# Point mutations in a minibinder against acetoacetate decarboxylase

The target is acetoacetate decarboxylase from leotiomyceta.

Target sequence: MLVGNIPSVTLYNAVPIFAPAYRPAAFPSRFSDINCIVVKYRTDGTHVRTLLPDNLTIEDKPIITTRLISYGCSPIGPYHELLQSVEVEFNGTKYDYSLLIILDNEDAAYSGRELWGSPKVLGSFDFPKDGVYGFYRGRVCRPSDFPIADILFKPTVLLDIEEHVEPNLNTLFLRILPSPMPDKSPHIRQFTEVEFKLQHRQIWEGVASINFPSQSTFDPLHLTPVEEYISAHYSRGTSATITPVDIHNF

Starting binder sequence: GKLYLTPKEMDEIDSADEVIAELFGDYVSKEDLKEMLEYVRKKHSPKKYNREEHQKALAIALEWYHRKFI

Computed backbone of the complex, before any changes:
Amino acid sequence: MLVGNIPSVTLYNAVPIFAPAYRPAAFPSRFSDINCIVVKYRTDGTHVRTLLPDNLTIEDKPIITTRLISYGCSPIGPYHELLQSVEVEFNGTKYDYSLLIILDNEDAAYSGRELWGSPKVLGSFDFPKDGVYGFYRGRVCRPSDFPIADILFKPTVLLDIEEHVEPNLNTLFLRILPSPMPDKSPHIRQFTEVEFKLQHRQIWEGVASINFPSQSTFDPLHLTPVEEYISAHYSRGTSATITPVDIHNF
Amino acid sequence: GKLYLTPKEMDEIDSADEVIAELFGDYVSKEDLKEMLEYVRKKHSPKKYNREEHQKALAIALEWYHRKFI
Repeated sequence: MLVGNIPSVTLYNAVPIFAPAYRPAAFPSRFSDINCIVVKYRTDGTHVRTLLPDNLTIEDKPIITTRLISYGCSPIGPYHELLQSVEVEFNGTKYDYSLLIILDNEDAAYSGRELWGSPKVLGSFDFPKDGVYGFYRGRVCRPSDFPIADILFKPTVLLDIEEHVEPNLNTLFLRILPSPMPDKSPHIRQFTEVEFKLQHRQIWEGVASINFPSQSTFDPLHLTPVEEYISAHYSRGTSATITPVDIHNF
Repeated sequence: GKLYLTPKEMDEIDSADEVIAELFGDYVSKEDLKEMLEYVRKKHSPKKYNREEHQKALAIALEWYHRKFI
């Protein structure tokens, strides 16, 4: 008869020792060689409220941010992401609440879901780094060949980096560890709070057009349709850091 | 045509047709540009042309391009 050799108090990862763990070695986590389309728009709050826990509040026409990102360099290599978030208020403070993240790197998906509760799922991307016909275009499919987002950006003006004011809202992720037992409460229910800091090499303002062609309940981007575009930007050569800020249990 | 403009260049253009031709003209056919301009004129006819009104016109032009080719 043999007893296991790992002291239980030393078990911190979401997986057994034999399985790969994707926890960052240190914070802040650093990313570079980023190209990104960022579109802000207003949508109908009556649809968005159906996607939110009841301790968050939104405007009647809340601001959605859609980010289509190419990471040239990251702790886990290059990959792409589409991030959909909505501005919310929680306990008197404004945040970007993450609704859905689609990406094409499974290590980043596991890491984000396990560590942060970030709402990451796999998809495929067509997002040429150098643009097409004087504009930048991104197409996201989930599954392959099934379009769920199609984003077009036309640059109009190159901005002076010194004049560009970077958004300063921290991000909230909903982190739930559900119980495997029927009808039991989740083991963990919290928001994780993260700071993203960005430095751009070049940034353009422009105009954007977004289509969300899917009406799938599994990828509900159609519940955040564009009612009014606010702004659109394309950045190049961007670096970013990710820093944990807080945990909000409820 | 150009990929993008400086802020001064954008401010100096005084028609929606010109800003659209400048930013899209090298990237669509002459026939498509004509159709794009007609679409924009139908939806956007401001009394003044400034940077804000140019951005609105360009957004409508991009919407037309997106519907036609994407």

Nothing here is measured in a laboratory: the structures come from a prediction model, and each effect is judged by that model's score for the interface.

## 1. Ile70 to His

Mutating the binder's last residue, Ile70, to His is predicted to be neutral. Isoleucine rests against target Arg137, whereas histidine hydrogen bonds to it through the backbone. One contact apparently compensates for the other, and the starting design remains the parent.

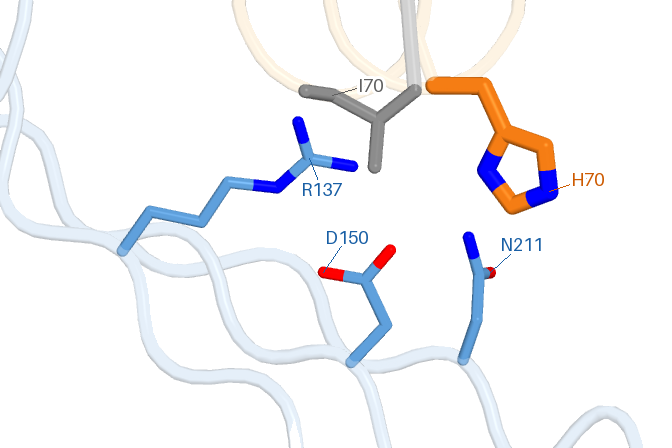
Ile70 to His, with the old side chain in gray, the new one in orange, and target Arg137, Asp150 and Asn211 in blue. Each close-up shows one of several predicted models, with close polar atoms joined by dashes; the discussion ignores those that don't recur across predictions.

## 2. Leu62 to Val

Leu62 to Val, in binder helix 4, scores about level with the parent and is not kept. Leucine lies across target strand residues Leu152, Lys154, Val207, Ala208 and Ser209. The shorter valine loses Lys154 and Ser209, suggesting that the remaining hydrophobic contacts suffice.

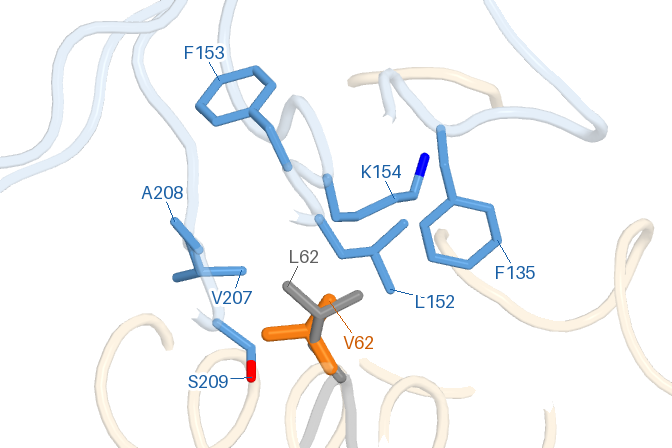
Leu62 to Val, shown with target Leu152, Lys154, Val207, Ala208 and Ser209.

## 3. Ala16 to Thr

The calculation is indifferent to Ala16 to Thr in helix 2, so the parent stands. Neither residue makes lasting contact with the target. Binder Met10 leaves target Val157, and the backbone of binder Leu23 loses its hydrogen bond to target Lys154, both at little apparent cost.

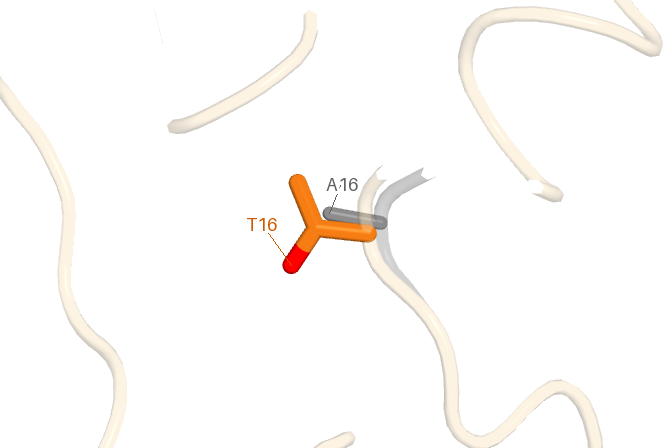
Ala16 to Thr, with no target residue near enough to draw.

## 4. Arg51 to Glu

Arg51 to Glu, in helix 4, is strongly disfavored and is discarded. Arginine forms a salt bridge with target Glu205, and the mutation replaces that pairing with two neighboring negative charges. Repulsion is the likely cause of the penalty. Binder Leu3, Met10 and Leu23 also lose their respective contacts with target Gly134, Val157 and Lys154.

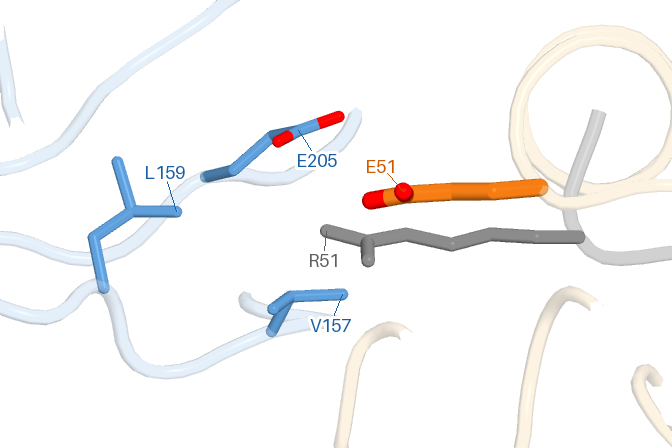
Arg51 to Glu beside target Val157, Leu159 and Glu205.

## 5. Leu5 to Asp

Leu5 to Asp, in the binder's N-terminal loop, is predicted to be neutral and is not retained. Leu5 makes a backbone-to-backbone hydrogen bond with target Thr156, while aspartate only grazes target Val157 and Leu158. Binder Tyr4 takes over the bond, and binder Leu3 moves from target Gly134 and Lys154 to Thr156. The loop seems to absorb the mutation by shifting register.

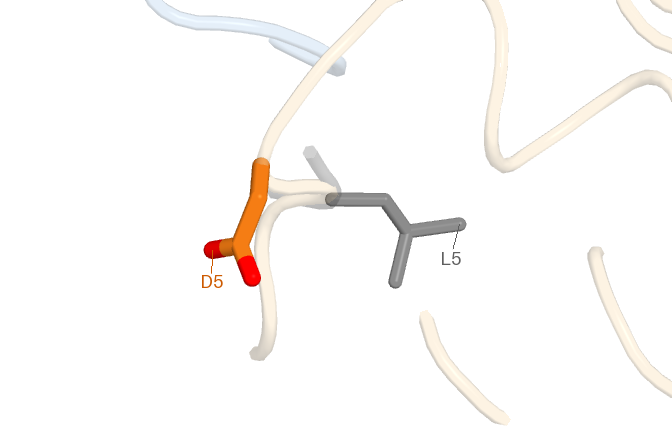
Leu5 to Asp, with the old binder overlaid on the new pose and no target residue close enough to draw.

## 6. His66 to Tyr

The His66 to Tyr mutant, in helix 4, is comparable to the parent by the score, and histidine stays. Histidine hydrogen bonds to target Asp150, Ser209 and Asn211. Tyrosine keeps the bonds to Asp150 and Asn211 and still covers target Leu152, so either polar ring appears to suit this patch. Elsewhere, binder Leu5 gains a backbone hydrogen bond with target Leu158, while binder Leu23 loses its bond to Lys154.

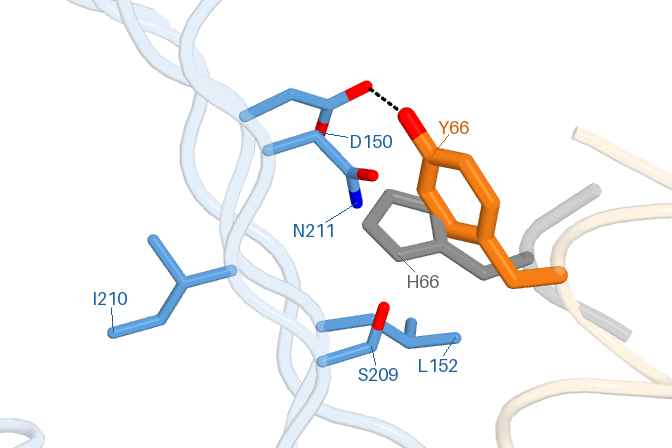
His66 to Tyr among target Asp150, Leu152, Ser209, Ile210 and Asn211.

## 7. Leu23 to Arg

Leu23 to Arg, in helix 2, is predicted to be severely deleterious and is rejected. Leucine sits against target Thr156 and bonds through its backbone to target Lys154. The model cannot place the mutant reliably, so its contacts are unknown. A long, charged side chain may fit poorly in the space that leucine fills.

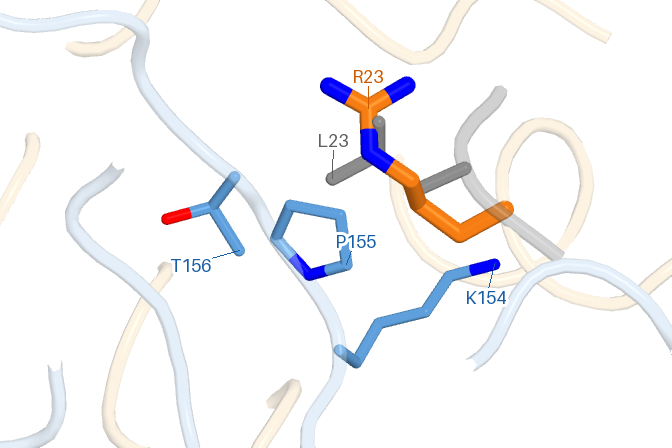
Leu23 to Arg, shown with target Lys154, Pro155 and Thr156.

## 8. Arg51 to Leu

Arg51 to Leu is inferior by the score, leaving the parent unchanged. The salt bridge to target Glu205 disappears, and leucine only brushes target Val157. The penalty is smaller than with glutamate, plausibly because leucine removes a polar partner without adding repulsion.

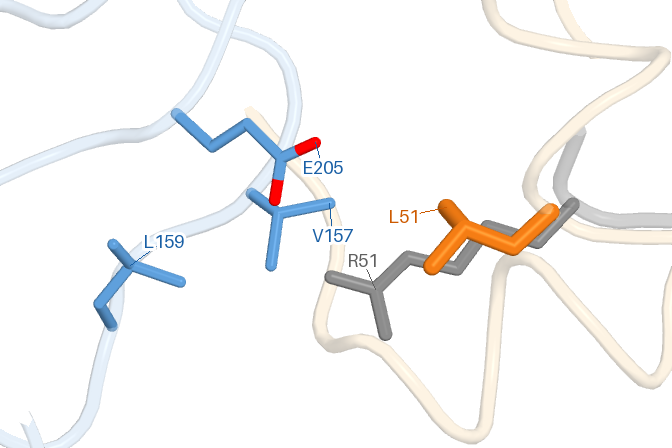
Arg51 to Leu near target Val157, Leu159 and Glu205.

## 9. Ile70 to Ser

Ile70 to Ser is predicted to be beneficial, and this mutant becomes the parent. Serine gives up isoleucine's packing against target Arg137 and makes only glancing contact with Arg137 and Asn211. The backbone of binder Phe69, however, gains a hydrogen bond to Arg137. A small terminal residue may let the end of the helix settle in a way that the bulkier isoleucine and histidine do not.

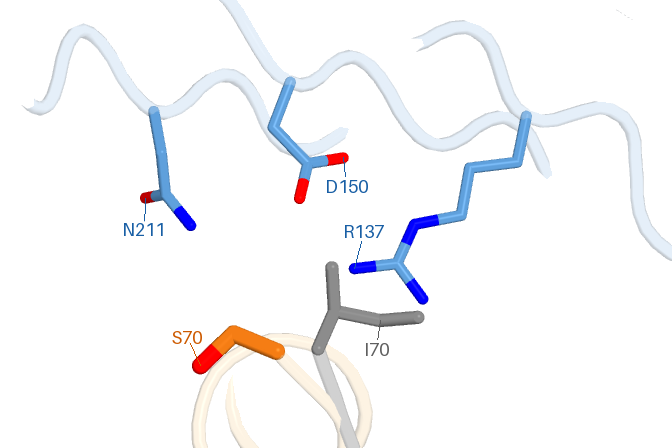
Ile70 to Ser beside target Arg137, Asp150 and Asn211.

## 10. Glu53 to Ser

The calculation favors Glu53 to Ser in helix 4, and it joins Ser70 in the parent. Neither glutamate nor serine touches the target consistently, so the contacts do not explain the gain.

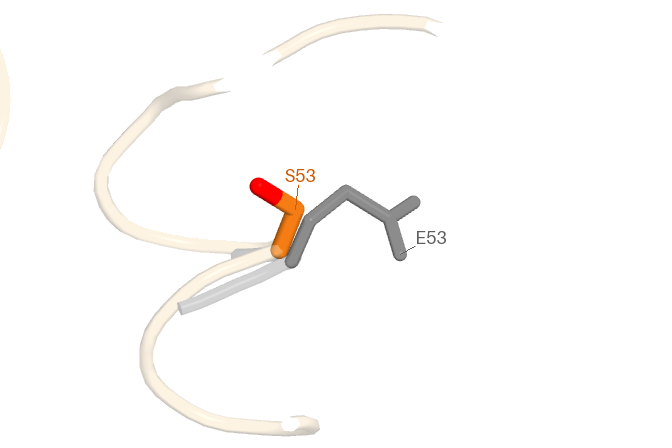
Glu53 to Ser, with no target residue within drawing distance.

## 11. Arg51 to His

Arg51 to His is predicted to be neutral, and arginine is retained. Histidine replaces the salt bridge to target Glu205 with a hydrogen bond, while binder Phe24 loses contact with target Lys154. Together with the glutamate and leucine mutants, this suggests that Glu205 needs a compatible polar partner, though not necessarily a full positive charge.

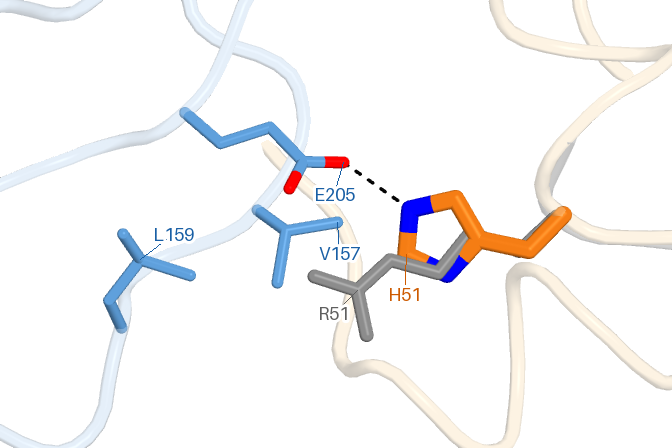
Arg51 to His, shown with target Val157, Leu159 and Glu205.

## 12. Leu23 to Met

Leu23 to Met is disfavored by the calculation and is dropped. Both side chains lie against target Thr156, but binder Phe24 separates from target Lys154. That loss is tolerated in the preceding mutant, so it is unlikely to be the whole explanation. Since arginine also fares poorly, the site may prefer compact, branched leucine to longer, flexible chains.

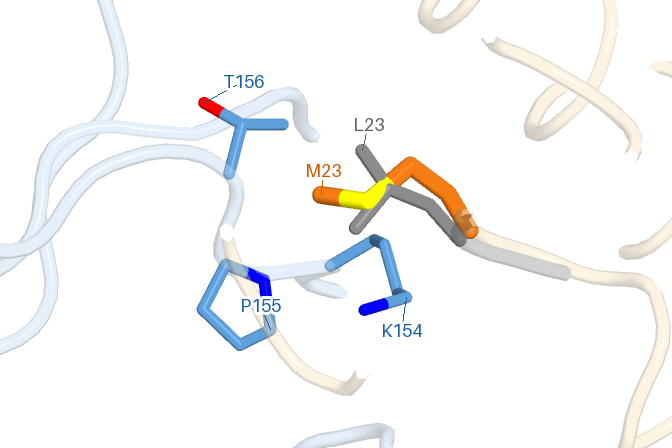
Leu23 to Met near target Lys154, Pro155 and Thr156.

## 13. Phe69 to Leu

Phe69 to Leu, at the end of helix 4, is superior by the score and is carried forward. Phenylalanine offers a backbone hydrogen bond to target Arg137, whereas leucine nestles against both Arg137 and Leu152. Binder Val28, Leu62 and His66 gain contacts with target Phe135, Phe153 and Ile151, respectively, although binder Tyr65 leaves Leu152. The smaller aliphatic side chain may allow the helix to seat more closely on the target's strands.

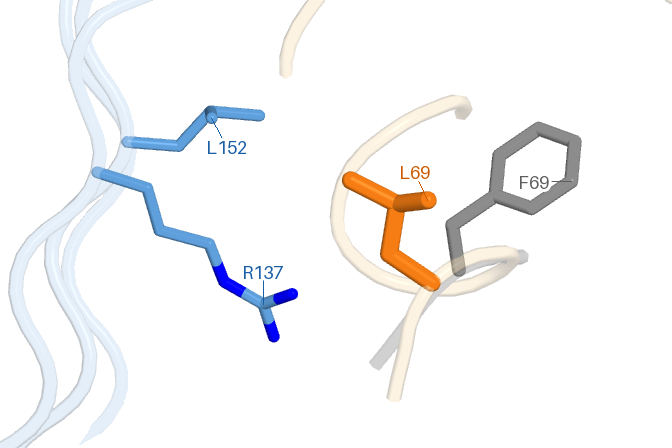
Phe69 to Leu beside target Arg137 and Leu152.

## 14. Leu3 to Phe

Leu3 to Phe, in the N-terminal loop, is neither favored nor disfavored, and the parent keeps leucine. Phenylalanine preserves the packing with target Gly134 and Pro155 and the backbone hydrogen bond to Lys154. Its ring also reaches target Tyr136 and Trp204, but the added aromatic contact brings no computed advantage.

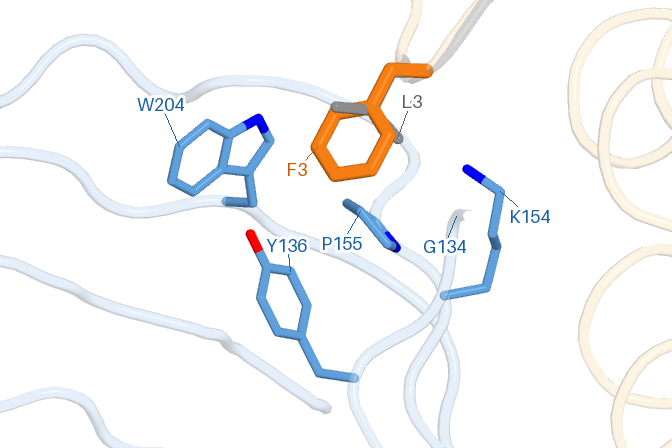
Leu3 to Phe among target Gly134, Tyr136, Lys154, Pro155 and Trp204.

## 15. Phe24 to Tyr

Phe24 to Tyr, in helix 2, leaves the score essentially unchanged and is not adopted. Both rings lie against target Phe135 and Lys154, and the added hydroxyl finds no hydrogen-bonding partner on the target. Binder Leu62 loses its contact with target Phe153, which appears dispensable.

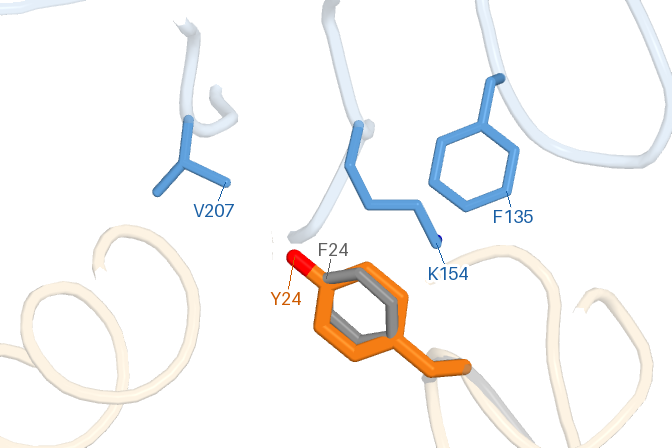
Phe24 to Tyr, shown with target Phe135, Lys154 and Val207.

## 16. Leu69 to Met

Leu69 to Met is predicted to be neutral, so leucine remains. Methionine meets the same target residues, Arg137 and Leu152. The site seems to accept either nonaromatic hydrophobic side chain more readily than the original phenyl ring.

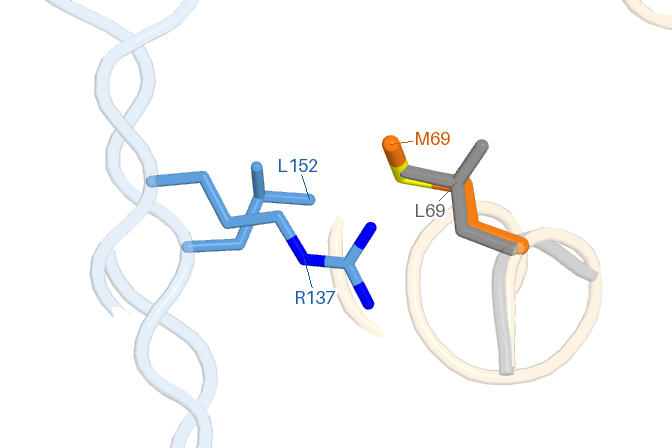
Leu69 to Met near target Arg137 and Leu152.

## The final design and the target's preferences

The best design combines Ile70 to Ser, Glu53 to Ser and Phe69 to Leu. It is far superior to the starting design by the score, and its interface is predicted with confidence.

Final binder sequence: GKLYLTPKEMDEIDSADEVIAELFGDYVSKEDLKEMLEYVRKKHSPKKYNRESHQKALAIALEWYHRKLS

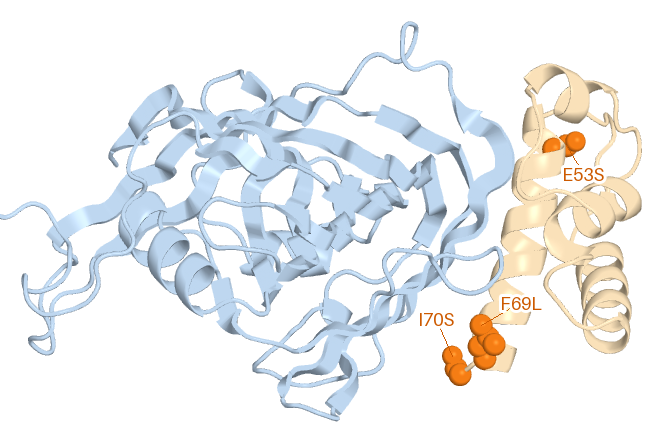
The final complex, with the target in pale blue, the binder in pale orange and the side chains that differ from the start as orange spheres.

The predictions favor a binder that lays helix 4 across the target's strands, with a hydrophobic center flanked by polar contacts. Binder Leu58, Ala59 and Leu62 cover target Val207 and its surroundings, with valine tolerated at position 62. On one side, binder Gln55 hydrogen bonds to target Thr156 and Glu205, and position 51 needs a partner for Glu205, such as arginine or histidine. On the other, histidine or tyrosine at position 66 engages target Asp150 and Asn211. Leucine or methionine suits binder position 69, against target Arg137 and Leu152. Serine is favored at position 70 and, for reasons the contacts leave open, at position 53.

Outside this helix, the predictions favor binder Leu23 against target Thr156 and accept phenylalanine or tyrosine at position 24, which joins binder Tyr27 and Val28 around target Phe135. The N-terminal loop contributes backbone hydrogen bonds and tolerates the mutations tested at positions 3 and 5. The choices to avoid are an acidic or purely hydrophobic residue at binder position 51, and a long, flexible side chain, especially arginine, at position 23.